Minibinder design against dihydrofolate reductase

A loop methionine marks this site on dihydrofolate reductase from Alphaproteobacteria, with a proline, a glutamate and a tryptophan close by in helices. The binder is a helical protein of 93 residues. All structures here are computed, as is each swap's effect on binding; nothing is measured.

Target sequence: MISIHGYAIVCRHGRIADATGAFPPALMNEADWAYFQAELDRADLCVLGSASHRATPNRANRRRLVMSRGAAGLEQREDAWWWAPQEVAFDEVCARLLPAGGRIGVPGGQVAFDYFLHESPPGLRFSEFHLSRATRAAIPDGRGLLRGVEAGRDTDALLREGGLRPGATRVIDADAGVDLTVYVAHPR

Starting binder: MTEQEKKIEEFKRRSNEYFKALRESKSADELKAVFKALADFYVEFAKDNGDISTAEKIREQFYEVMSKAPTLLDIFIGMSDLRLEFRKKNPGF

Here is the predicted structure of the unmutated complex.
């Protein structure tokens, strides 16, 4: 059995990066980082975009699968597995890398989030999405959590369209105004 | 409140001040100064509790990050990881 868990911190307008694509100081929160690291330690495989892979050294030596249109199918390189989603279907990736099943963690970015929300095979979509919000942060012209955010769509609405429903929101850093909501897929 | 609970609350308060200062920093020199101040605080706190091995690990991790011309993100990760190192022997801090 495969379960797929997404993780992100967003500004008040659902943005995950600044206009240059960089992770801005306004989203750098220690409580969120600690939560996020503990969650990724439970994953059997981490799937992330190439920009996220370059920006975040793999200090914990986690097993990474890097999404990249420039990859040759599904290939192992020195730093990670690299995967071209247009060349190899994700169910084939899972058969090869997780034949006994397991937990997949998806820390971003937007391409990976959109893929696992509504582009991957139906049985291989987000089981959970862990959304932290820096409620006092704004990122002008920043990159959205999902492409729909940049078109003006609400983050909650987009996650619900992907079949996820929010749990209770809890405050993880009151001083910085950061909270966390875990969205969970409903069984059908 | 116990003496240990007071130590935990003061540790948390000061740690949070350094992370706030990081978010508010406006230059590379300021970022590095905040990181050093936090690292020095954790080293001294560990030494005051008789935990020399944690102090040494924190100092080593600090210098490793600083040896490679760290970006803002590298410093944020470094600061967060120093606190996690301290927490290995000090859960709840």
């Amino acid at each position: 059995m495969i379960s797929i868990h997404g993780y992100a911190i967003v500004c008040r307008h659902g943005r995950i990066a600044d206009a240059t694509g960089a992770f801005p100081p306004a989203l750098m929160n220690e409580a969120d980082w600690a939560y996020f690291q503990a969650e990724l330690d439970r994953a059997d495989l981490c799937v992330l975009g190439s920009a996220s892979h370059r920006a975040t050294p793999n200090r914990a030596n986690r097993r990474r699968l890097v999404m990249s249109r420039g990859a040759a199918g599904l290939e192992q390189r020195e730093d990670a597995w690299w995967w071209a989603p247009q060349e190899v279907a994700f169910d084939e990736v899972c058969a090869r890398l997780l034949p006994a099943g397991g937990r997949i963690g998806v820390p971003g970015g937007q391409v990976a989030f959109d893929y696992f929300l509504h582009e991957s095979p139906p049985g291989l979509r987000f089981s959970e999405f862990h959304l932290s919000r820096a409620t006092r942060a704004a990122i002008p012209d920043g990159r959205g959590l999902l492409r729909g955010v940049e078109a003006g769509r609400d983050t909650d609405a987009l996650l619900r369209e992907g079949g996820l429903r929010p749990g209770a929101t809890r405050v993880i850093d009151a001083d910085a105004g950061v909270d966390l909501t875990v969205y969970v897929a409903h069984p059908r | 409140m116990t003496e240990q609970e007071k130590k935990i609350e003061e540790f948390k308060r000061r740690s949070n001040e350094y992370f706030k200062a990081l978010r508010e920093s406006k230059s590379a020199d300021e970022l590095k100064a905040v990181f050093k101040a936090l690292a020095d605080f954790y080293v001294e706190f560990a030494k005051d509790n008789g935990d020399i091995s944690t102090a040494e690990k924190i100092r080593e991790q600090f210098y490793e990050v600083m040896s490679k011309a760290p970006t803002l993100l590298d410093i944020f990760i470094g600061m967060s990881d120093l606190r996690l190192e301290f927490r290995k022997k000090n859960p709840g801090f």

At the start, binder helix 4 makes most of the contacts, chiefly with target Met28, Glu30 and Trp33. Each round modifies the parent, meaning the best design so far, and is compared with it.

Round 1. L72S and S80A alter helix 4, where Leu72 rests on target Pro25 and Met28, and Ser80 on target Trp33. Predicted binding is improved, and this design becomes the parent. Both new side chains only graze the target, but in helix 1, Leu22 now meets target Met28, while Arg23 reaches target Pro25 and hydrogen-bonds to the Met28 backbone. Trimming the leucine may let helix 1 approach, though neither swap is tested alone.

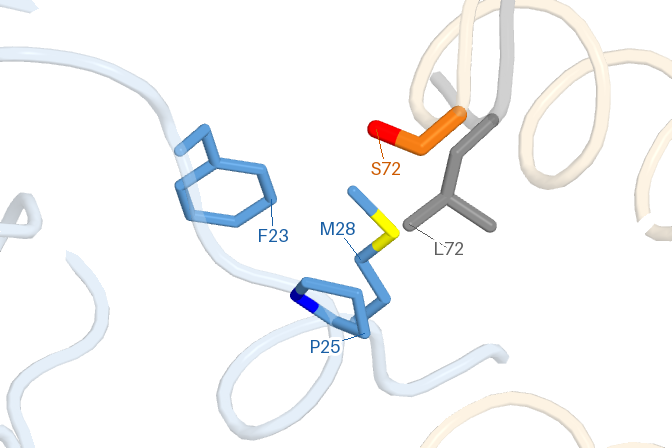
L72S beside target Phe23, Pro25 and Met28, with the old side chain gray, the new one orange and target residues blue. Only one of the repeated predictions is pictured each time, with dashes for its possible hydrogen bonds; the description keeps to bonds found in a majority of the models.

Round 2. R23K replaces the arginine lying across target Pro25, Ala26 and Met28, and D81A removes a helix 4 aspartate paired with target Arg59. The design ranks far worse. Lys23 keeps the backbone hydrogen bond but not the packing, the salt bridge disappears, and binder Leu22 leaves target Met28. Either swap could be responsible.

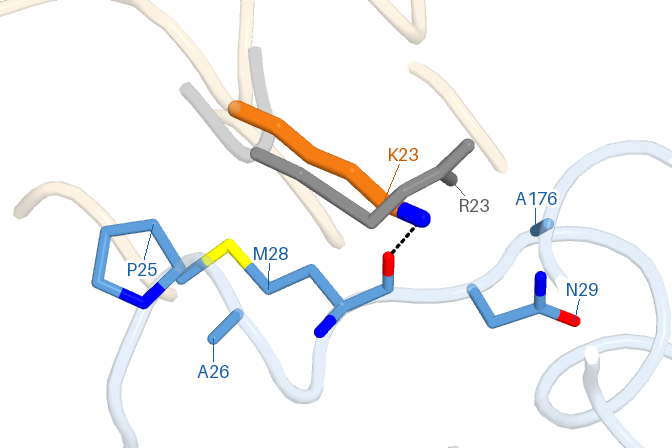
R23K with target Pro25, Ala26, Met28, Asn29 and Ala176.

Round 3. F19M changes the helix 1 ring that sits against target Glu30, while D81L replaces the partner of target Arg59. Together they are computed to be highly unfavorable. The binder cannot be placed reliably, so contacts offer no explanation.

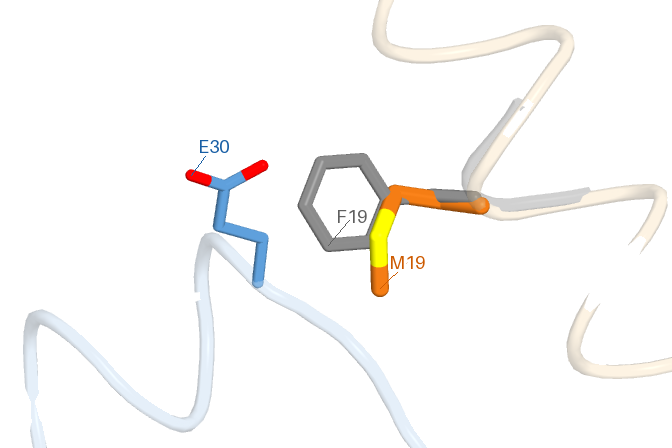
F19M next to target Glu30.

Round 4. L73V shortens a helix 4 leucine that touches target Phe23, Met28 and Ala55. Predicted binding is essentially unchanged, and the parent stays. Valine reaches only target Phe23, suggesting that the other two contacts add little.

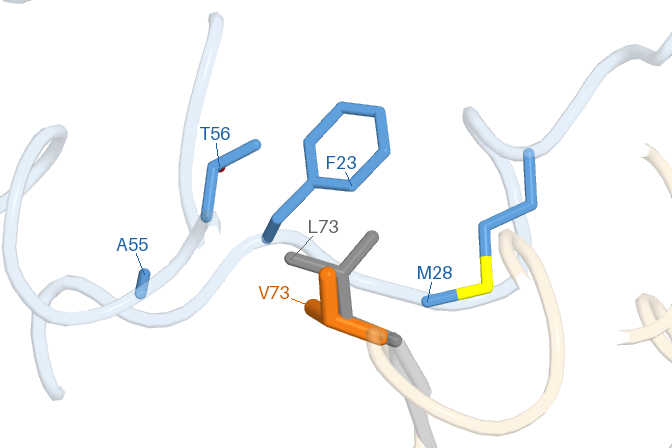
L73V among target Phe23, Met28, Ala55 and Thr56.

Round 5. F76G and I77Y change neighbors in helix 4: Phe76 nestles among target Met28, Asn29, Glu30 and Trp33, and Ile77 leans on that same tryptophan. Predicted binding is sharply reduced. Tyr77 still meets target Trp33, but Gly76 only brushes target Met28. Losing the ring probably leaves a hollow, and glycine may loosen the helix, although the tyrosine could also contribute.

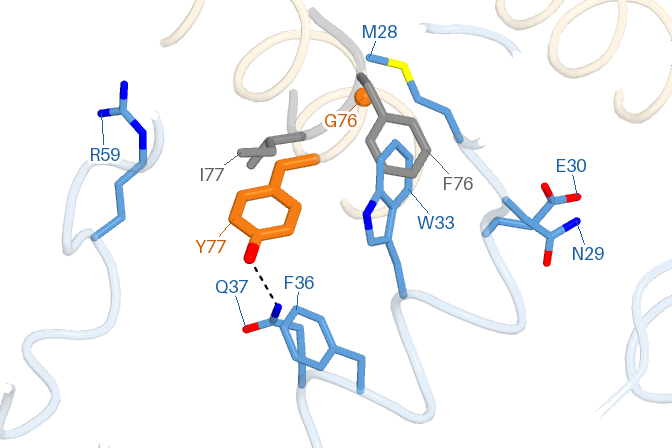
F76G and I77Y with target residues including Met28, Asn29, Glu30 and Trp33.

Round 6. N16R replaces a helix 1 asparagine that skims target Asp175, and F76W enlarges the ring between target Met28 and Trp33. The pair is predicted to be very damaging. Arg16 finds no lasting partner, Trp76 lacks the contacts with target Glu30 and Trp33, and binder Arg23 loses much of its packing. The indole may be too bulky here, but its effect cannot be separated from that of N16R.

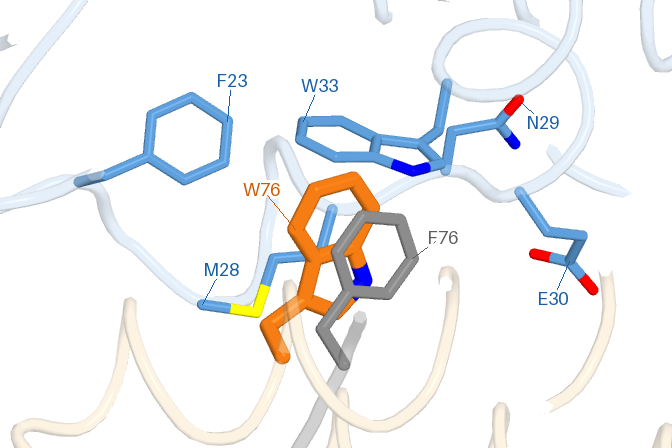
F76W amid target Phe23, Met28, Asn29, Glu30 and Trp33.

Round 7. R23L puts leucine in place of the arginine that covers target Pro25, Ala26 and Met28. It ranks worse. Leu23 retains only target Pro25, and new helix 4 contacts with target Trp33 and Ala34 do not compensate. Leucine likely suffers from its shorter reach and its inability to donate a side-chain hydrogen bond.

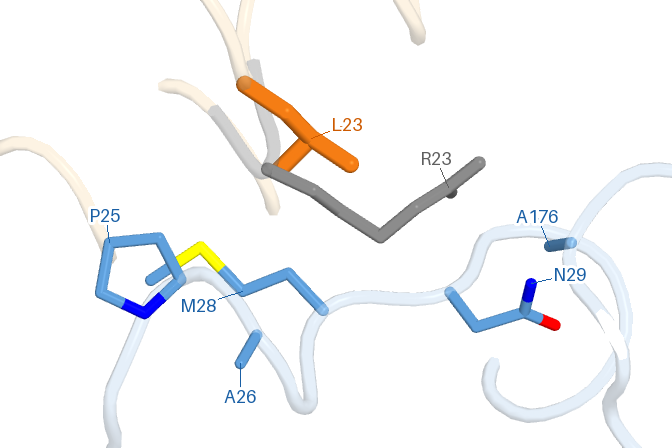
R23L facing target Pro25, Ala26, Met28, Asn29 and Ala176.

Round 8. L22H exchanges the helix 1 leucine resting on target Met28 for histidine. The swap is computed to be unfavorable. His22 touches both target Pro25 and Met28, yet binder Arg23 loses its hold on those residues, hydrogen bond included. The histidine seems to gain contact at its neighbor's expense.

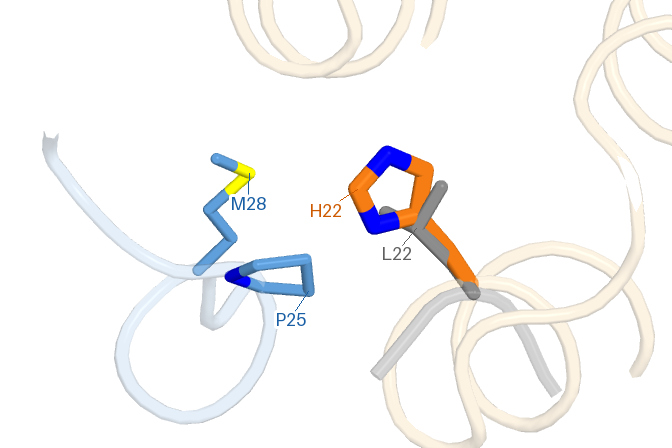
L22H alongside target Pro25 and Met28.

Round 9. R23F and I77F introduce rings where arginine spans target Pro25, Ala26 and Met28 and isoleucine meets target Trp33. Predicted binding is greatly reduced. No trustworthy arrangement of the complex emerges, leaving the cause open.

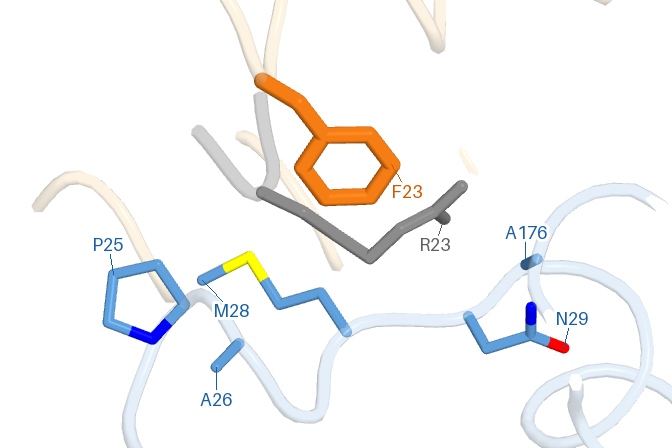
R23F with target Pro25, Ala26, Met28, Asn29 and Ala176.

Round 10. R23F now comes alone, replacing the same arginine over target Pro25, Ala26 and Met28. This design ranks worse than the parent. The ring touches only target Met28, which binder Leu22 no longer reaches. A new salt bridge from binder Glu64 to target Arg59 apparently cannot offset the lost packing and backbone hydrogen bond.

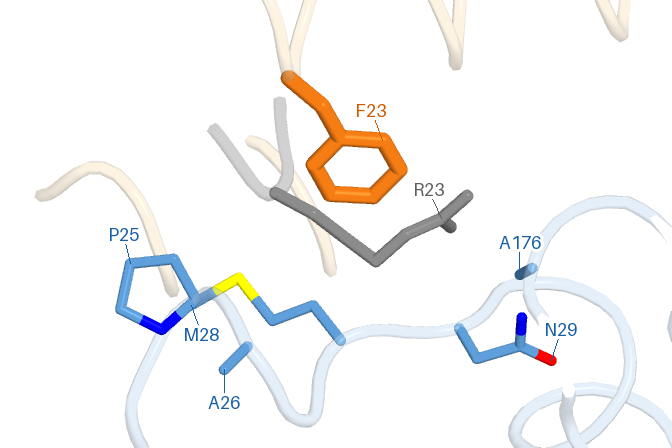
The single swap R23F near target Pro25, Ala26 and Met28.

Round 11. F19K places a positive charge where phenylalanine lies against target Glu30. It is predicted to be severely damaging. Despite the opposite charges, Lys19 makes no stable contact, and binder Arg23 lets go of target Pro25 and Met28. A ring here may both cover the glutamate and support the arginine one helical turn away.

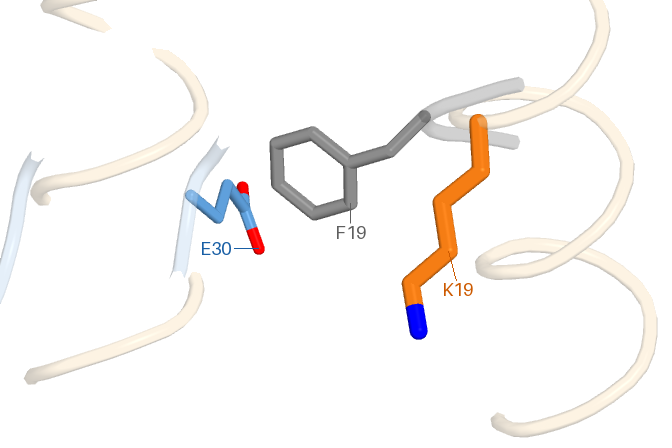
F19K beside target Glu30.

Round 12. F76Y adds a hydroxyl to the ring surrounded by target Met28, Asn29, Glu30 and Trp33. The result ranks far worse. Tyr76 keeps target Met28 and Trp33 and hydrogen-bonds to the Asn29 backbone, but its packing against Asn29 and Glu30 is gone. Accommodating the hydroxyl in a snug space probably costs more than the bond returns.

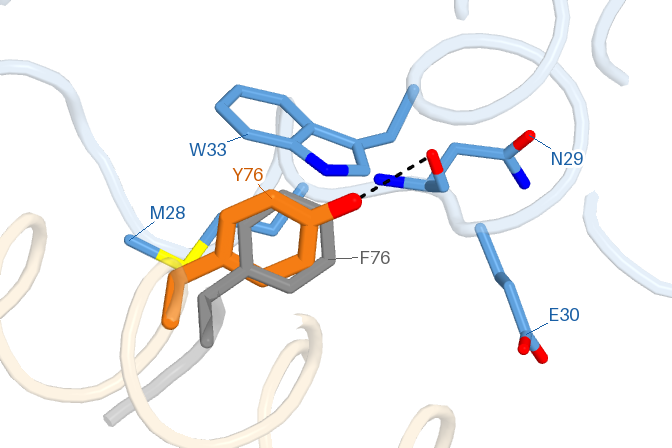
F76Y among target Met28, Asn29, Glu30 and Trp33.

Round 13. F19I and R23K alter helix 1 where it meets target Glu30 and target Pro25, Ala26 and Met28, respectively. The combination is computed to be strongly unfavorable. Ile19 scarcely reaches the glutamate, and Lys23 trades the arginine's contacts for a salt bridge with target Asp173. Both losses plausibly matter, in unknown proportion.

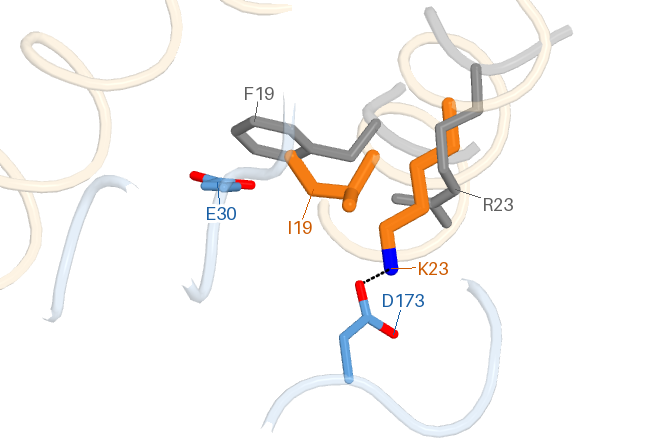
R23K and F19I with target Glu30 and Asp173, the old binder overlaid on the new pose.

Round 14. S72G removes a helix 4 side chain in faint contact with target Phe23 and Met28. It is predicted to be tolerated, ranking about level, and the parent is retained. Gly72 still grazes target Met28, while binder Leu73 loses it. The serine's hydroxyl appears to contribute little.

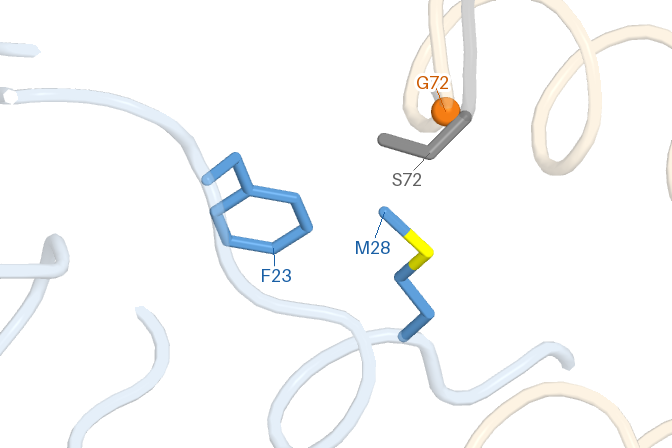
S72G near target Phe23 and Met28.

Round 15. L73E brings an acid to the position touching target Phe23, Met28 and Ala55. Predicted binding is steeply reduced. Glu73 keeps only target Phe23, just as valine did, so the likely penalty is a charge stripped of water in nonpolar surroundings.

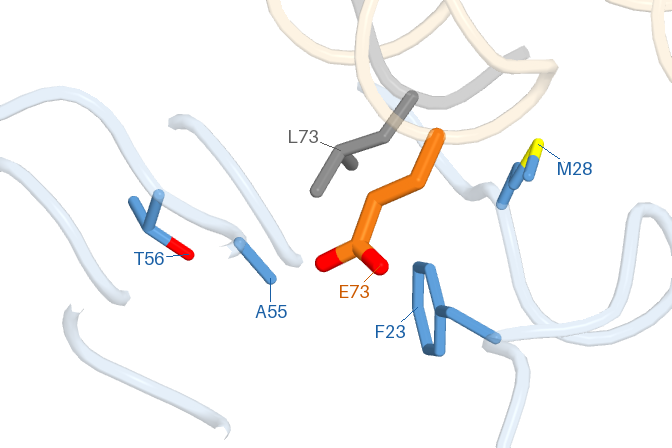
L73E with target Phe23, Met28, Ala55 and Thr56.

Round 16. R23D reverses the charge of the residue stretched over target Pro25, Ala26 and Met28. The variant ranks far worse. The binder shifts, Asp23 has no persistent contact, and Leu22 comes away from target Met28, although contacts form with target Trp33 and Arg59. Aspartate is presumably too short to pack here, and it cannot replace arginine as a hydrogen-bond donor.

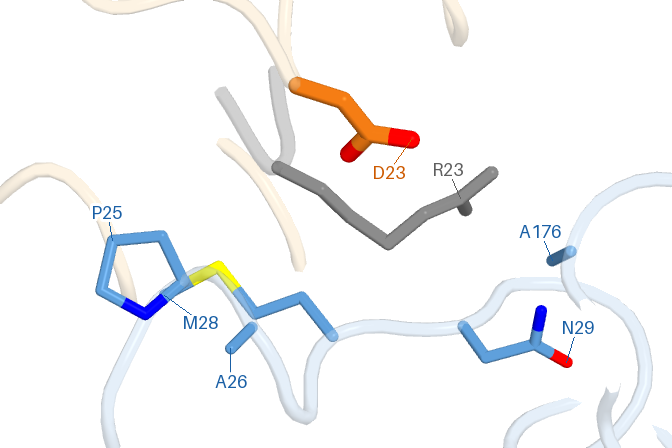
R23D opposite target Pro25, Ala26, Met28, Asn29 and Ala176.

Round 17. F19W enlarges the helix 1 ring resting on target Glu30. The swap is predicted to be advantageous and is carried forward. Trp19 keeps that packing and adds a hydrogen bond to the glutamate. Binder Leu31, in helix 2, gains target Pro25, binder Phe76 trades target Glu30 for Phe23, and binder Leu73 loses target Met28. The indole probably helps by combining a broad aromatic face with an NH donor.

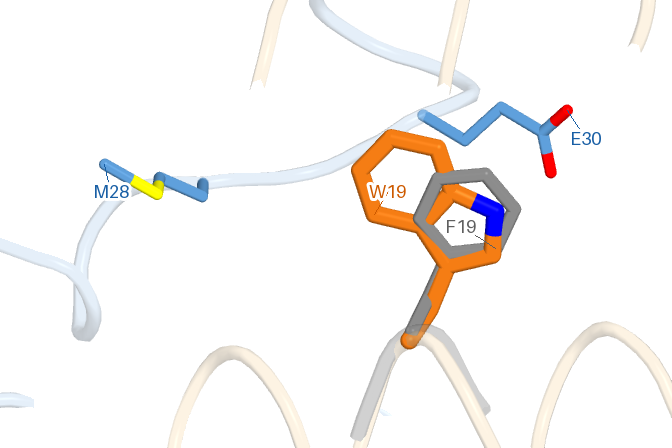
F19W beside target Met28 and Glu30.

The best design overall comes from round 17. It carries L72S, S80A and F19W and ranks far better than the start, with a confidently predicted interface.

Final binder: MTEQEKKIEEFKRRSNEYWKALRESKSADELKAVFKALADFYVEFAKDNGDISTAEKIREQFYEVMSKAPTSLDIFIGMADLRLEFRKKNPGF

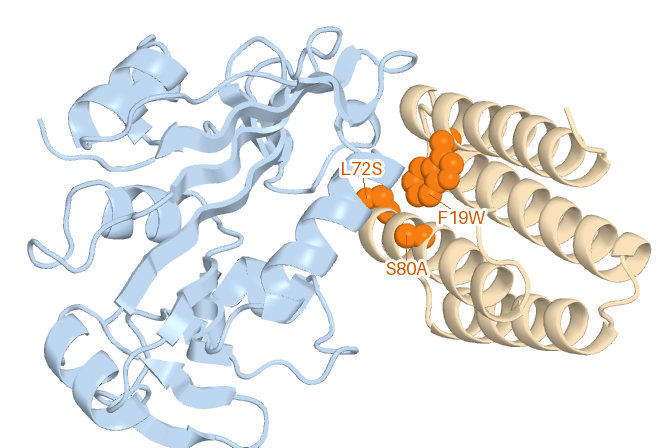
The whole final complex, with the target pale blue, the binder pale orange and side chains that differ from the start as orange spheres.

Against this target, the predictions favor three anchors on the binder. Position 76 suits phenylalanine, fitted among target Phe23, Met28, Asn29 and Trp33. Position 23 suits arginine, which lies along target Pro25, Ala26 and Met28 while donating a hydrogen bond to the backbone. Position 19 calls for an aromatic ring against target Glu30, preferably tryptophan.

Around these, the predictions favor leucine at binder position 22, a nonpolar side chain at 73, and small residues at 72 and 80, whose benefit is seen only jointly. Binder Ile77 rests on target Trp33, and binder Asp81 and Arg83 form salt bridges with target Arg59 and Glu30, respectively, though no round isolates their value. The predictions argue against lysine at 19, an acid at 23 or 73, and even one extra hydroxyl at 76. A new hydrogen bond or salt bridge tends not to improve predicted binding when an anchor gives up its packing in exchange.